# Reading an antibody interface through its substitutions

The target is an AMP-binding enzyme C-terminal domain-containing protein: MILSSGFNVYPREIDEVMYTHPKVLRACAVGVPDEKRGESVKLFIVLKPGATMTESEAIDYCKVRLSAYKVPKYVEFIDELPLTAIGKPDRKVLKQRELEKLKS

The starting binder is an antibody Fv: VH: EVQLVQSGAEVKKPGESLNISCKASGYSFTDHDIAWVRQLPGKGLEWMGIILLRISITRYSPSFQGQVTISADKSISTAYLQWRSLKASDSAVYYCARLKLSNGGSDLWGRGTLVTVSS VL: QSVLTQPPSVSGAPGQRVTISCAGSSSNIGAGDDVYWYQQLPGTAPKLLIYGNNKRPSGVPDRFSGSKSGTSASLAITGLQAEDEADYYCQSDGSSPNAEIVFGTGTKVTVL

Modelled complex:
């Protein structure tokens, strides 16, 4: 659960939208600290081999499919997601990495 | 129609090999994952393992590691559960289930394959 | 070993509310694992009832609700109906680094 501007945002709902995109291999939304919102949504995307996408394209894809408060503020493209023991995207590892970036 | 069609019931003897199948239709096979679940007679559900079809990775419950092999043939949208040497204790119903990537739940199930292993 | 413990059975009259507990641990539910619930009618395959702790798939009546608190989860059935007589299983998603994916021990719901 991500708490953004007083709204509860369920990160799998954002992932669900991104999984409909033909270029997307994996997606994982997490909450990151935000001074104005409490948290904001950061979306991590792994693209299919040979595919390209910009941050604006990913955000626009979400805008037409999600309520405004659920739309990611940030998008990062990565080569692979950290995985849990059962092979699902590990939101906790991603969130922890983002928190450590903010401490520097 | 969106469905998982499992191979038919099997009657086997201890020591025999077995390969049961789970054919997906009505959706893009590699967009979701396939899990295998065992149900012993009169008992609850046991998670056996999963194949992550988008990235071709297989993971097993520790209880089933080395006991079975999970695989898939993407060209025919089919997942498999395989034994090299069956035991009487393998008598059970085996389900395949799709894990929908977006919600992480097993939202589509096969009807199950009854495996009976007896001498 | 991680275990999700459920009561073996619960019962209620038609129209009543029943709850099914799913007791986990600090290493699964308490570490933030999502909880799923499955309904298994006699002689049939399981059906997804709740995902993501408290969300219902399309077609699941709103009289089914899930919650999670601390190391435990709960499924509530309000307005109990005869068709709700089934076995119910919770499941953690194994999202924690050392968590195993397991089904709960199962609960038979009886409608009196």
């Amino acid at each position: 659960m991500i708490l953004s501007s007083g709204f509860n945002v369920y990160p799998r709902e954002i992932d669900e939208v991104m999984y409909t995109h033909p270029k997307v291999l994996r997606a994982c939304a997490v909450g990151v600290p935000d001074e104005k919102r409490g948290e904001s949504v950061k979306l991590f995307i792994v693209l299919k081999p040979g595919a390209t996408m910009t941050e604006s394209e990913a955000i626009d894809y979400c805008k037409v499919r999600l309520s405004a408060y659920k739309v990611p503020k940030y998008v990062e493209f990565i080569d692979e997601l950290p995985l849990t023991a059962i092979g699902k995207p590990d939101r906790k590892v991603l969130k922890q990495r983002e928190l450590e970036k903010l401490k520097s | 129609e969106v469905q998982l069609v499992q191979s038919g019931a099997e009657v086997k003897k201890p020591g025999e090999s077995l390969n049961i199948s789970c054919k997906a239709s009505g959706y893009s096979f590699t967009d979701h994952d396939i899990a295998w679940v065992r149900q012993l007679p009169g008992k609850g559900l046991e998670w056996m393992g999963i194949i992550l079809l988008r990235i071709s990775i297989t993971r097993y419950s520790p209880s089933f590691q080395g006991q079975v092999t999970i695989s898939a043939d993407k060209s025919i949208s089919t997942a498999y559960l395989q034994w090299r040497s069956l035991k009487a204790s393998d008598s059970a119903v085996y389900y395949c289930a799709r894990l929908k990537l977006s919600n992480g739940g097993s939202d589509l199930w096969g009807r199950g394959t009854l495996v009976t292993v007896s001498s | 070993q991680s275990v999700l413990t459920q009561p073996p059975s619960v019962s209620g009259a038609p129209g009543q509310r029943v709850t099914i507990s799913c007791a986990g641990s600090s290493s699964n539910i308490g570490a933030g694992d999502d909880v799923y619930w499955y309904q298994q009618l006699p002689g049939t395959a399981p059906k997804l009832l709740i995902y993501g702790n408290n969300k219902r798939p399309s077609g699941v009546p709103d009289r089914f609700s899930g919650s999670k608190s601390g190391t435990s989860a709960s499924l509530a059935i309000t307005g109990l109906q005869a068709e709700d007589e089934a076995d119910y299983y919770c499941q953690s998603d194994g999202s924690s680094p050392n968590a195993e994916i397991v089904f709960g021990t199962g609960t038979k719901v009886t409608v009196l």

The site spans helical residues Arg12, Asp15, Glu16, Tyr19 and Lys92, strand residues Leu25 and Arg26, and loop residues Tyr10, Val24, Lys48, Leu83 through Lys88, and Asp90. Target residues have no prefix; binder residues take H: (heavy chain) or L: (light chain), numbered sequentially along each chain.

All structures and outcomes here are computed, not measured. Each trial modifies the template, meaning the best design so far.

## Trial 1: L:Tyr36Leu and L:Ser95Pro

Which ranks higher for binding, this variant or the template?

Prediction: The template. In CDR-L1, L:Tyr36 hydrogen-bonds to Arg12, which a leucine side chain cannot do. In CDR-L3, L:Ser95 only grazes Thr84, Asp90 and Lys92, though proline could constrain its loop. The variant has no reliable pose, and either substitution could be responsible.

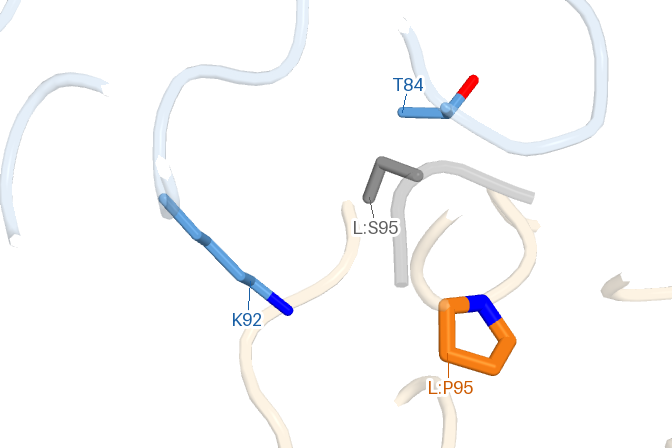
L:Ser95Pro near Thr84 and Lys92, overlaid on the template's pose, with the old side chain gray, the new one orange and target residues blue. Dashes in these pictures mark polar contacts in a single prediction; some don't hold up in repeat predictions, and the text doesn't count them.

## Trial 2: H:Leu52His

Does H:Leu52His improve binding?

Prediction: No, it binds worse. H:Leu52 in CDR-H2 rests against Gly87, and the histidine variant cannot be placed confidently. Glycine leaves the backbone exposed to close packing, which may suit leucine better than a polar ring.

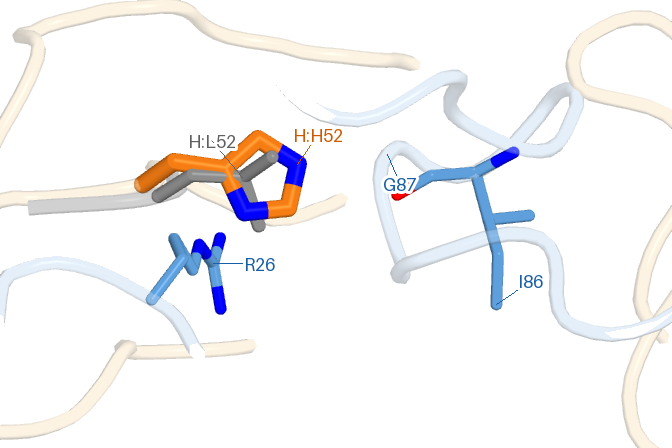
H:Leu52His near Arg26, Ile86 and Gly87, overlaid on the template's pose.

## Trial 3: H:Ile57Thr

Compare H:Ile57Thr with the template: which binds more tightly?

Prediction: The template does. H:Ile57 in CDR-H2 merely brushes Leu83, and the pose with the smaller, more polar threonine is uncertain. So faint a contact does not explain the loss.

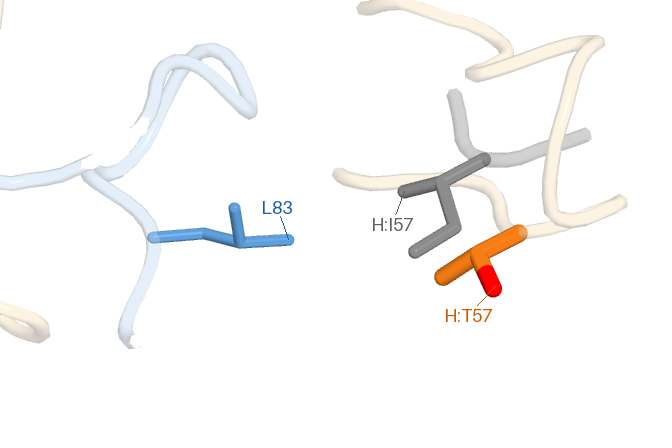
H:Ile57Thr beside Leu83.

## Trial 4: L:Asp93Gln

If the binder carries L:Asp93Gln, does binding strengthen?

Prediction: No, it weakens. L:Asp93 in CDR-L3 forms a salt bridge with Arg12. Neutral glutamine cannot supply that charge pairing, a likely reason for the decline, although the variant's own pose is unresolved.

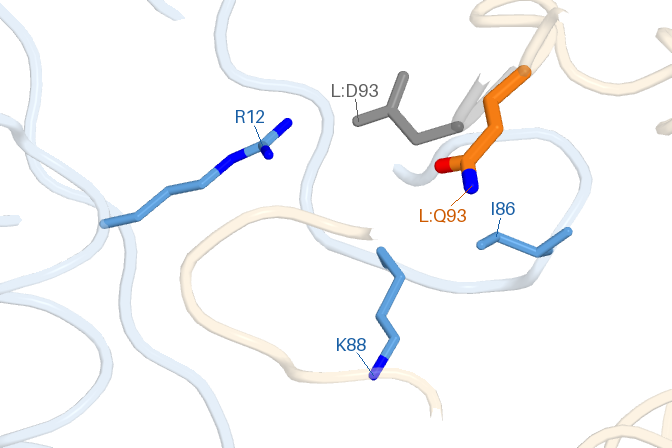
L:Asp93Gln with Arg12, Ile86 and Lys88.

## Trial 5: H:Leu52Asn, L:Gly32Asp and L:Ser96Gln

Are these substitutions a gain, a loss or a wash?

Prediction: A loss. Polar asparagine replaces the leucine against Gly87. Aspartate replaces a CDR-L1 glycine that skims Lys92, and glutamine lengthens a CDR-L3 side chain that hydrogen-bonds to that lysine. No dependable pose emerges, so the causes cannot be separated.

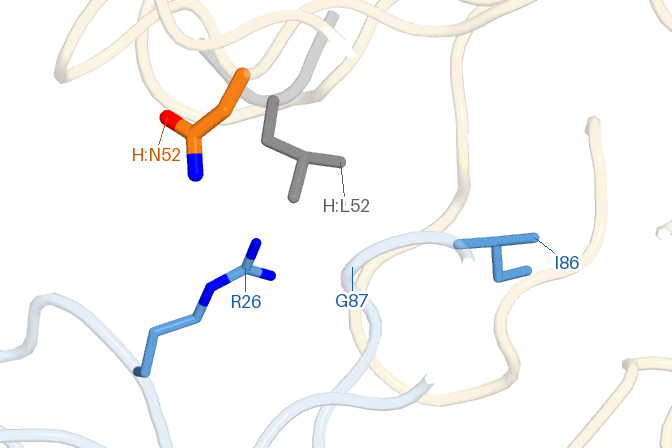
H:Leu52Asn near Arg26, Ile86 and Gly87, overlaid on the template's pose.

## Trial 6: L:Ala31Arg and L:Lys55Asn

Ranked against the template, where does this pair fall?

Prediction: The template binds more strongly. L:Ala31 in CDR-L1 hydrogen-bonds to Lys92 through its backbone, and L:Lys55 in CDR-L2 lies against Tyr10. Arginine may bring unwelcome positive charge near Lys92, and asparagine may fall short of Tyr10, but the variant's placement is too uncertain to tell.

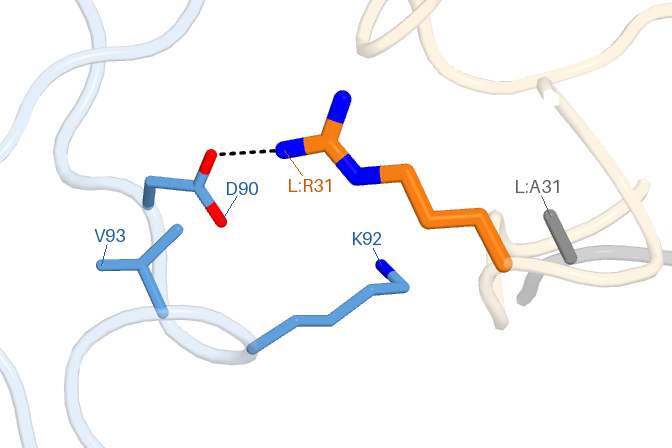
L:Ala31Arg with Asp90, Lys92 and Val93.

## Trial 7: H:Ser102Leu

Does H:Ser102Leu make the binder hold the target better?

Prediction: Yes, binding rises sharply. In CDR-H3, serine packs against Glu16 alone, whereas leucine also reaches Asp15 and Tyr19, probably helping by covering more of the helix. The pose shifts: H:Arg59 packs against Ala85 and L:Asp93 gains a backbone hydrogen bond with Lys88, while L:Tyr36 loses its bond to Arg12. This variant becomes the template.

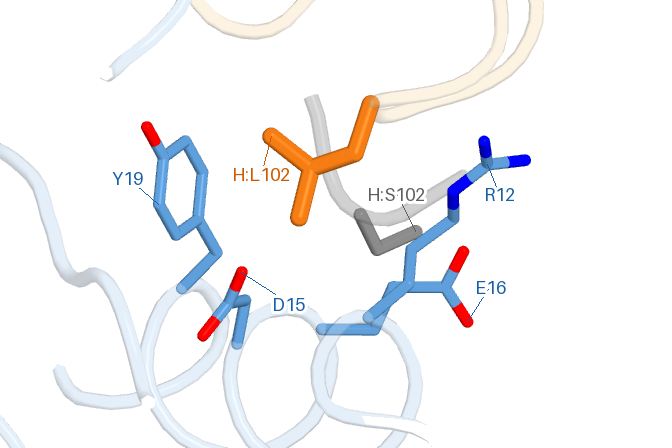
H:Ser102Leu with Arg12, Asp15, Glu16 and Tyr19.

## Trial 8: H:Leu102Thr and H:Gly104Thr

Which binds more tightly, the double-threonine variant or the template?

Prediction: The variant. H:Thr102 keeps leucine's packing and adds a hydrogen bond to Glu16 and a backbone one with Arg12; its hydroxyl seems suited to this acidic surface. Nearby, H:Gly104 hardly reaches Lys88, while threonine there packs against Ile86.

Elsewhere, H:Asp33 gains a salt bridge with Lys88, H:Trp47 meets Ile86 and H:Leu52 meets Lys88. H:Arg54 loses its packing against Tyr19, and L:Asp93 its bond to Lys88. Both substitutions carry forward, with their individual shares unknown.

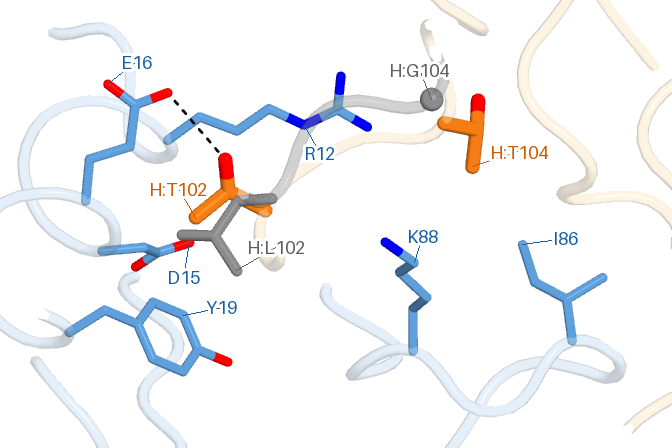
H:Leu102Thr and H:Gly104Thr with Arg12, Asp15, Glu16, Tyr19, Ile86 and Lys88.

## Trial 9: H:Asp33Tyr and H:Arg54Val

With these substitutions, does binding get stronger?

Prediction: No, it weakens greatly. Tyrosine removes the CDR-H1 charge that pairs with Lys88. In CDR-H2, valine cannot reproduce arginine's hydrogen bonds to the Val24 and Leu25 backbone and has less reach for packing against Leu25. Either could matter, and the variant finds no convincing pose.

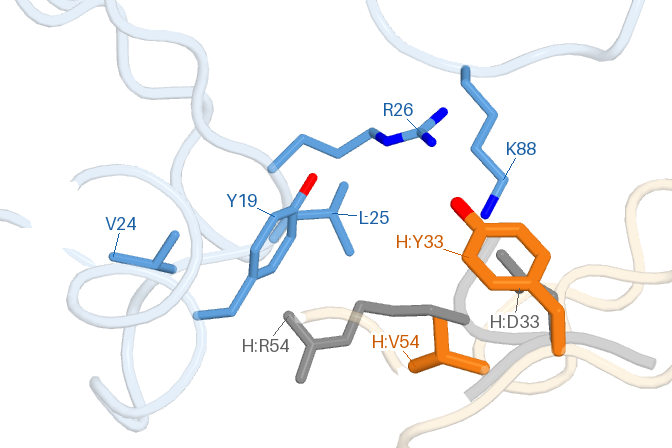
H:Arg54Val and H:Asp33Tyr near Tyr19, Val24, Leu25, Arg26 and Lys88, overlaid on the template's pose.

## Trial 10: L:Lys55Tyr and L:Asp93Trp

Is this aromatic pair a gain, a loss or a wash?

Prediction: A large loss. L:Lys55 now only brushes Tyr10, but L:Asp93 still forms its salt bridge with Arg12. Bulky, uncharged tryptophan is therefore the likelier cause, consistent with trial 4, though the pose is unreliable and the tyrosine may contribute.

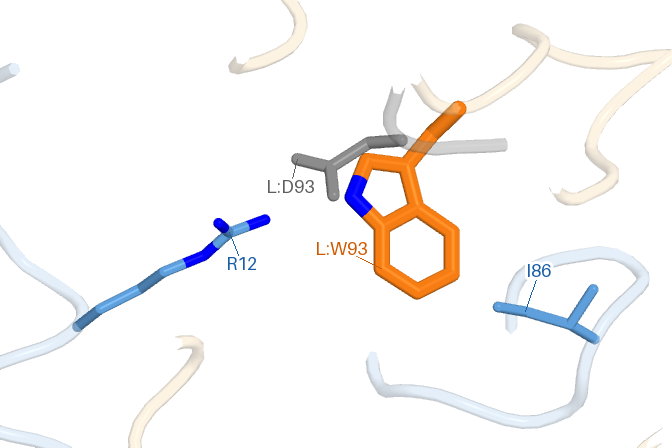
L:Asp93Trp near Arg12 and Ile86, overlaid on the template's pose.

## Trial 11: H:Thr102Val and L:Pro97Ile

Which ranks as the stronger binder, this variant or the template?

Prediction: The template. Valine resembles threonine in shape and still packs against Asp15, Glu16 and Tyr19, but the hydrogen bonds with Glu16 and Arg12 disappear, as does H:Asn103's packing against Arg12. In CDR-L3, isoleucine trades proline's faint contact with Ala85 for one with Asp90. The missing hydroxyl is a plausible cause, though it is not tested alone.

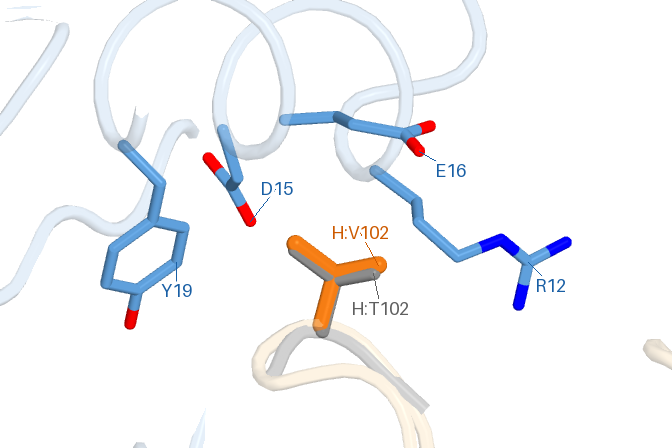
H:Thr102Val with Arg12, Asp15, Glu16 and Tyr19.

## Trial 12: H:Ile55Gln and L:Glu100Gly

Do these substitutions improve binding?

Prediction: Yes, binding goes up. In CDR-H2, glutamine keeps isoleucine's packing against Leu25 and Arg26, and its amide adds a hydrogen bond to the Leu25 backbone. In CDR-L3, a glutamate with no steady contact becomes a glycine that skims Ala85 and Ile86.

H:Ile50 gains packing against Ile86, while H:Leu52 leaves Lys88 and H:Arg54 gives up its bond to Leu25. Either substitution may drive the gain, and both join the template.

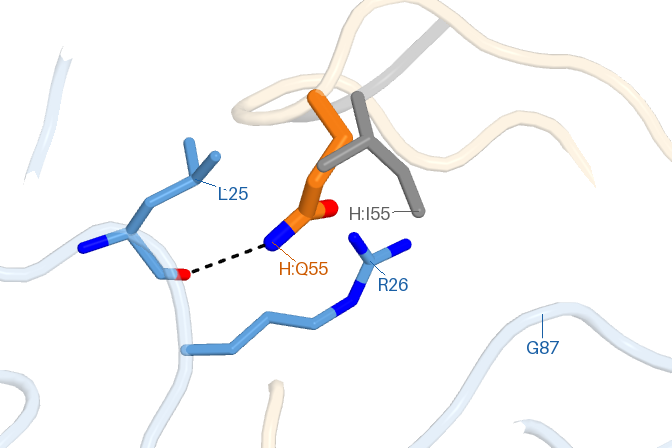
H:Ile55Gln with Leu25, Arg26 and Gly87.

## Trial 13: H:Leu52Ile, H:Arg54Asn and L:Gly100Tyr

Compare this variant with the template: which binds more tightly?

Prediction: The template does. Isoleucine at H:52 reduces the packing against Gly87 to glancing contacts. H:Arg54, although close to the like-charged Lys48, bonds to the Tyr19 and Val24 backbone and packs against Leu25; asparagine only grazes Leu25. H:Gln55 swaps its Leu25 bond for one with Arg26.

L:Tyr100 does pack against Ala85, and H:Leu101 gains a backbone bond with Lys88, but the looser CDR-H2 fit may outweigh both.

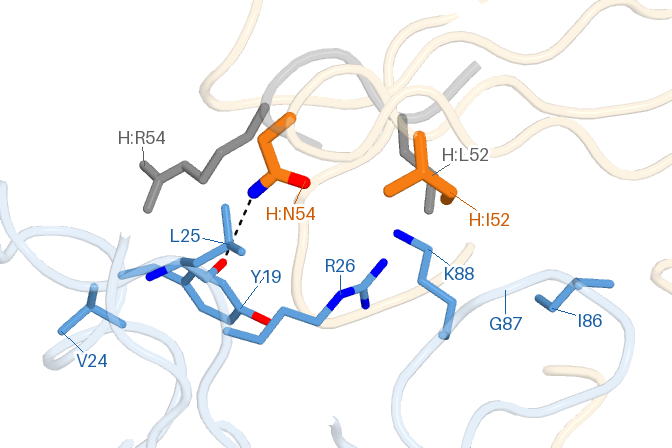
H:Arg54Asn and H:Leu52Ile with Tyr19, Val24, Leu25, Arg26, Ile86, Gly87 and Lys88.

## Trial 14: H:Arg54Met, H:Ile57Leu and H:Asn103Asp

If the binder carries these substitutions, does binding strengthen?

Prediction: Yes, it gets stronger. Methionine gives up arginine's hydrogen bonds and Leu25 contact but packs against Lys48 without charge repulsion. Leucine at H:57 stays peripheral, brushing Gly87 as well as Arg26. In CDR-H3, aspartate turns asparagine's packing against Arg12 into a salt bridge and keeps the backbone bond with Lys88, a residue H:Leu101 now bonds to as well.

Better charge matching is a reasonable explanation, though no substitution is isolated. All three carry forward.

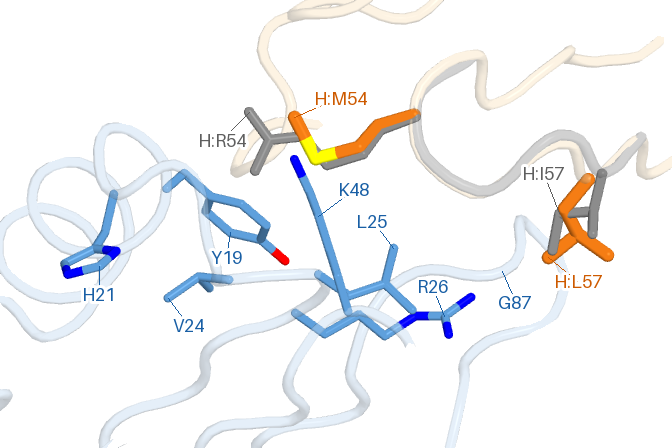
H:Arg54Met and H:Ile57Leu with Tyr19, His21, Val24, Leu25, Arg26, Lys48 and Gly87.

## Trial 15: H:Ile50Leu and H:Arg59Tyr

Is this CDR-H2 pair a gain, a loss or a wash?

Prediction: A large loss. Leucine still packs against Ile86, and tyrosine adds Gly87 to arginine's contacts with Ala85 and Ile86. L:Lys55 also regains its packing against Tyr10. However, H:Gln55 loses both its hydrogen bond and its packing at Leu25 and Arg26, suggesting that the pair displaces CDR-H2 from the strand.

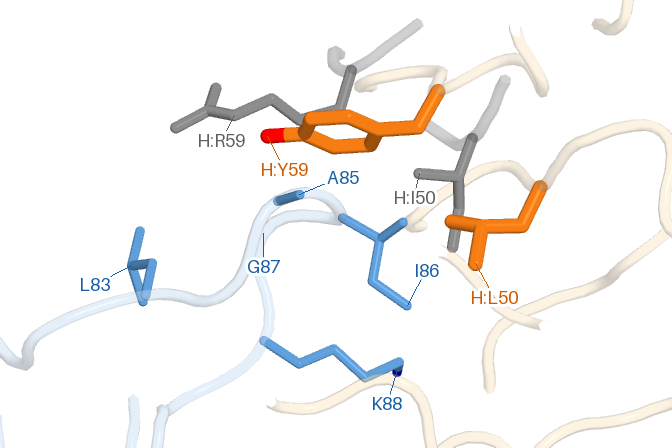
H:Arg59Tyr and H:Ile50Leu with Leu83, Ala85, Ile86, Gly87 and Lys88.

## The resulting design

The best design comes from trial 14: VH: EVQLVQSGAEVKKPGESLNISCKASGYSFTDHDIAWVRQLPGKGLEWMGIILLMQSLTRYSPSFQGQVTISADKSISTAYLQWRSLKASDSAVYYCARLKLTDTGSDLWGRGTLVTVSS VL: QSVLTQPPSVSGAPGQRVTISCAGSSSNIGAGDDVYWYQQLPGTAPKLLIYGNNKRPSGVPDRFSGSKSGTSASLAITGLQAEDEADYYCQSDGSSPNAGIVFGTGTKVTVL

It carries H:Arg54Met, H:Ile55Gln, H:Ile57Leu, H:Ser102Thr, H:Asn103Asp, H:Gly104Thr and L:Glu100Gly. It is predicted to bind far better than the starting design, with a confidently modelled interface.

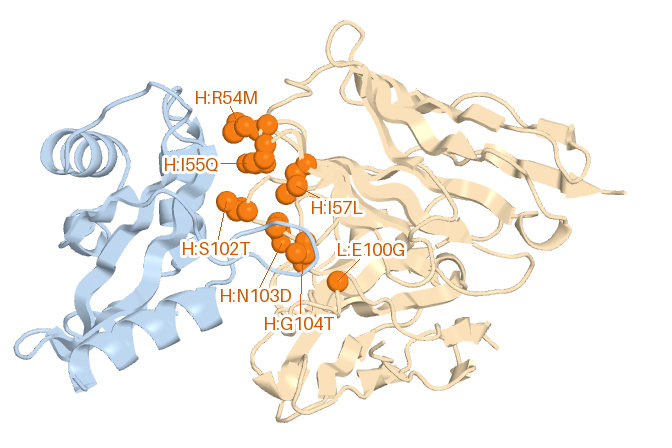
The final complex, with the target pale blue, the binder pale orange and side chains that differ from the start as orange spheres.

## What this target wants

The predictions favor acidic side chains facing the target's basic ones: L:Asp34, L:Asp93 and H:Asp103 at Arg12, H:Asp33 at Lys88, and L:Asp33 at Lys92. L:Tyr36 again hydrogen-bonds to Arg12 in the final model, and the CDR-H3 backbone also holds Lys88.

On the helix, they favor threonine at H:102, which both packs and hydrogen-bonds, flanked by H:Leu101 against Tyr19 and H:Lys100 paired with Glu16. Ile86 takes largely nonpolar packing from H:Trp47, H:Ile50, H:Arg59, H:Thr104 and L:Ile101, and Gly87 suits leucine at H:52. The best design also offers glutamine at H:55 to the Leu25 backbone and a long, neutral side chain at H:54 to Lys48.

The predictions disfavor removing the charge at L:93, replacing H:Leu52 and putting threonine at H:57. Evidence from combined substitutions also cautions against losing H:Asp33 or the hydroxyl at H:102, and against added packing that costs H:Gln55 its hold on the strand.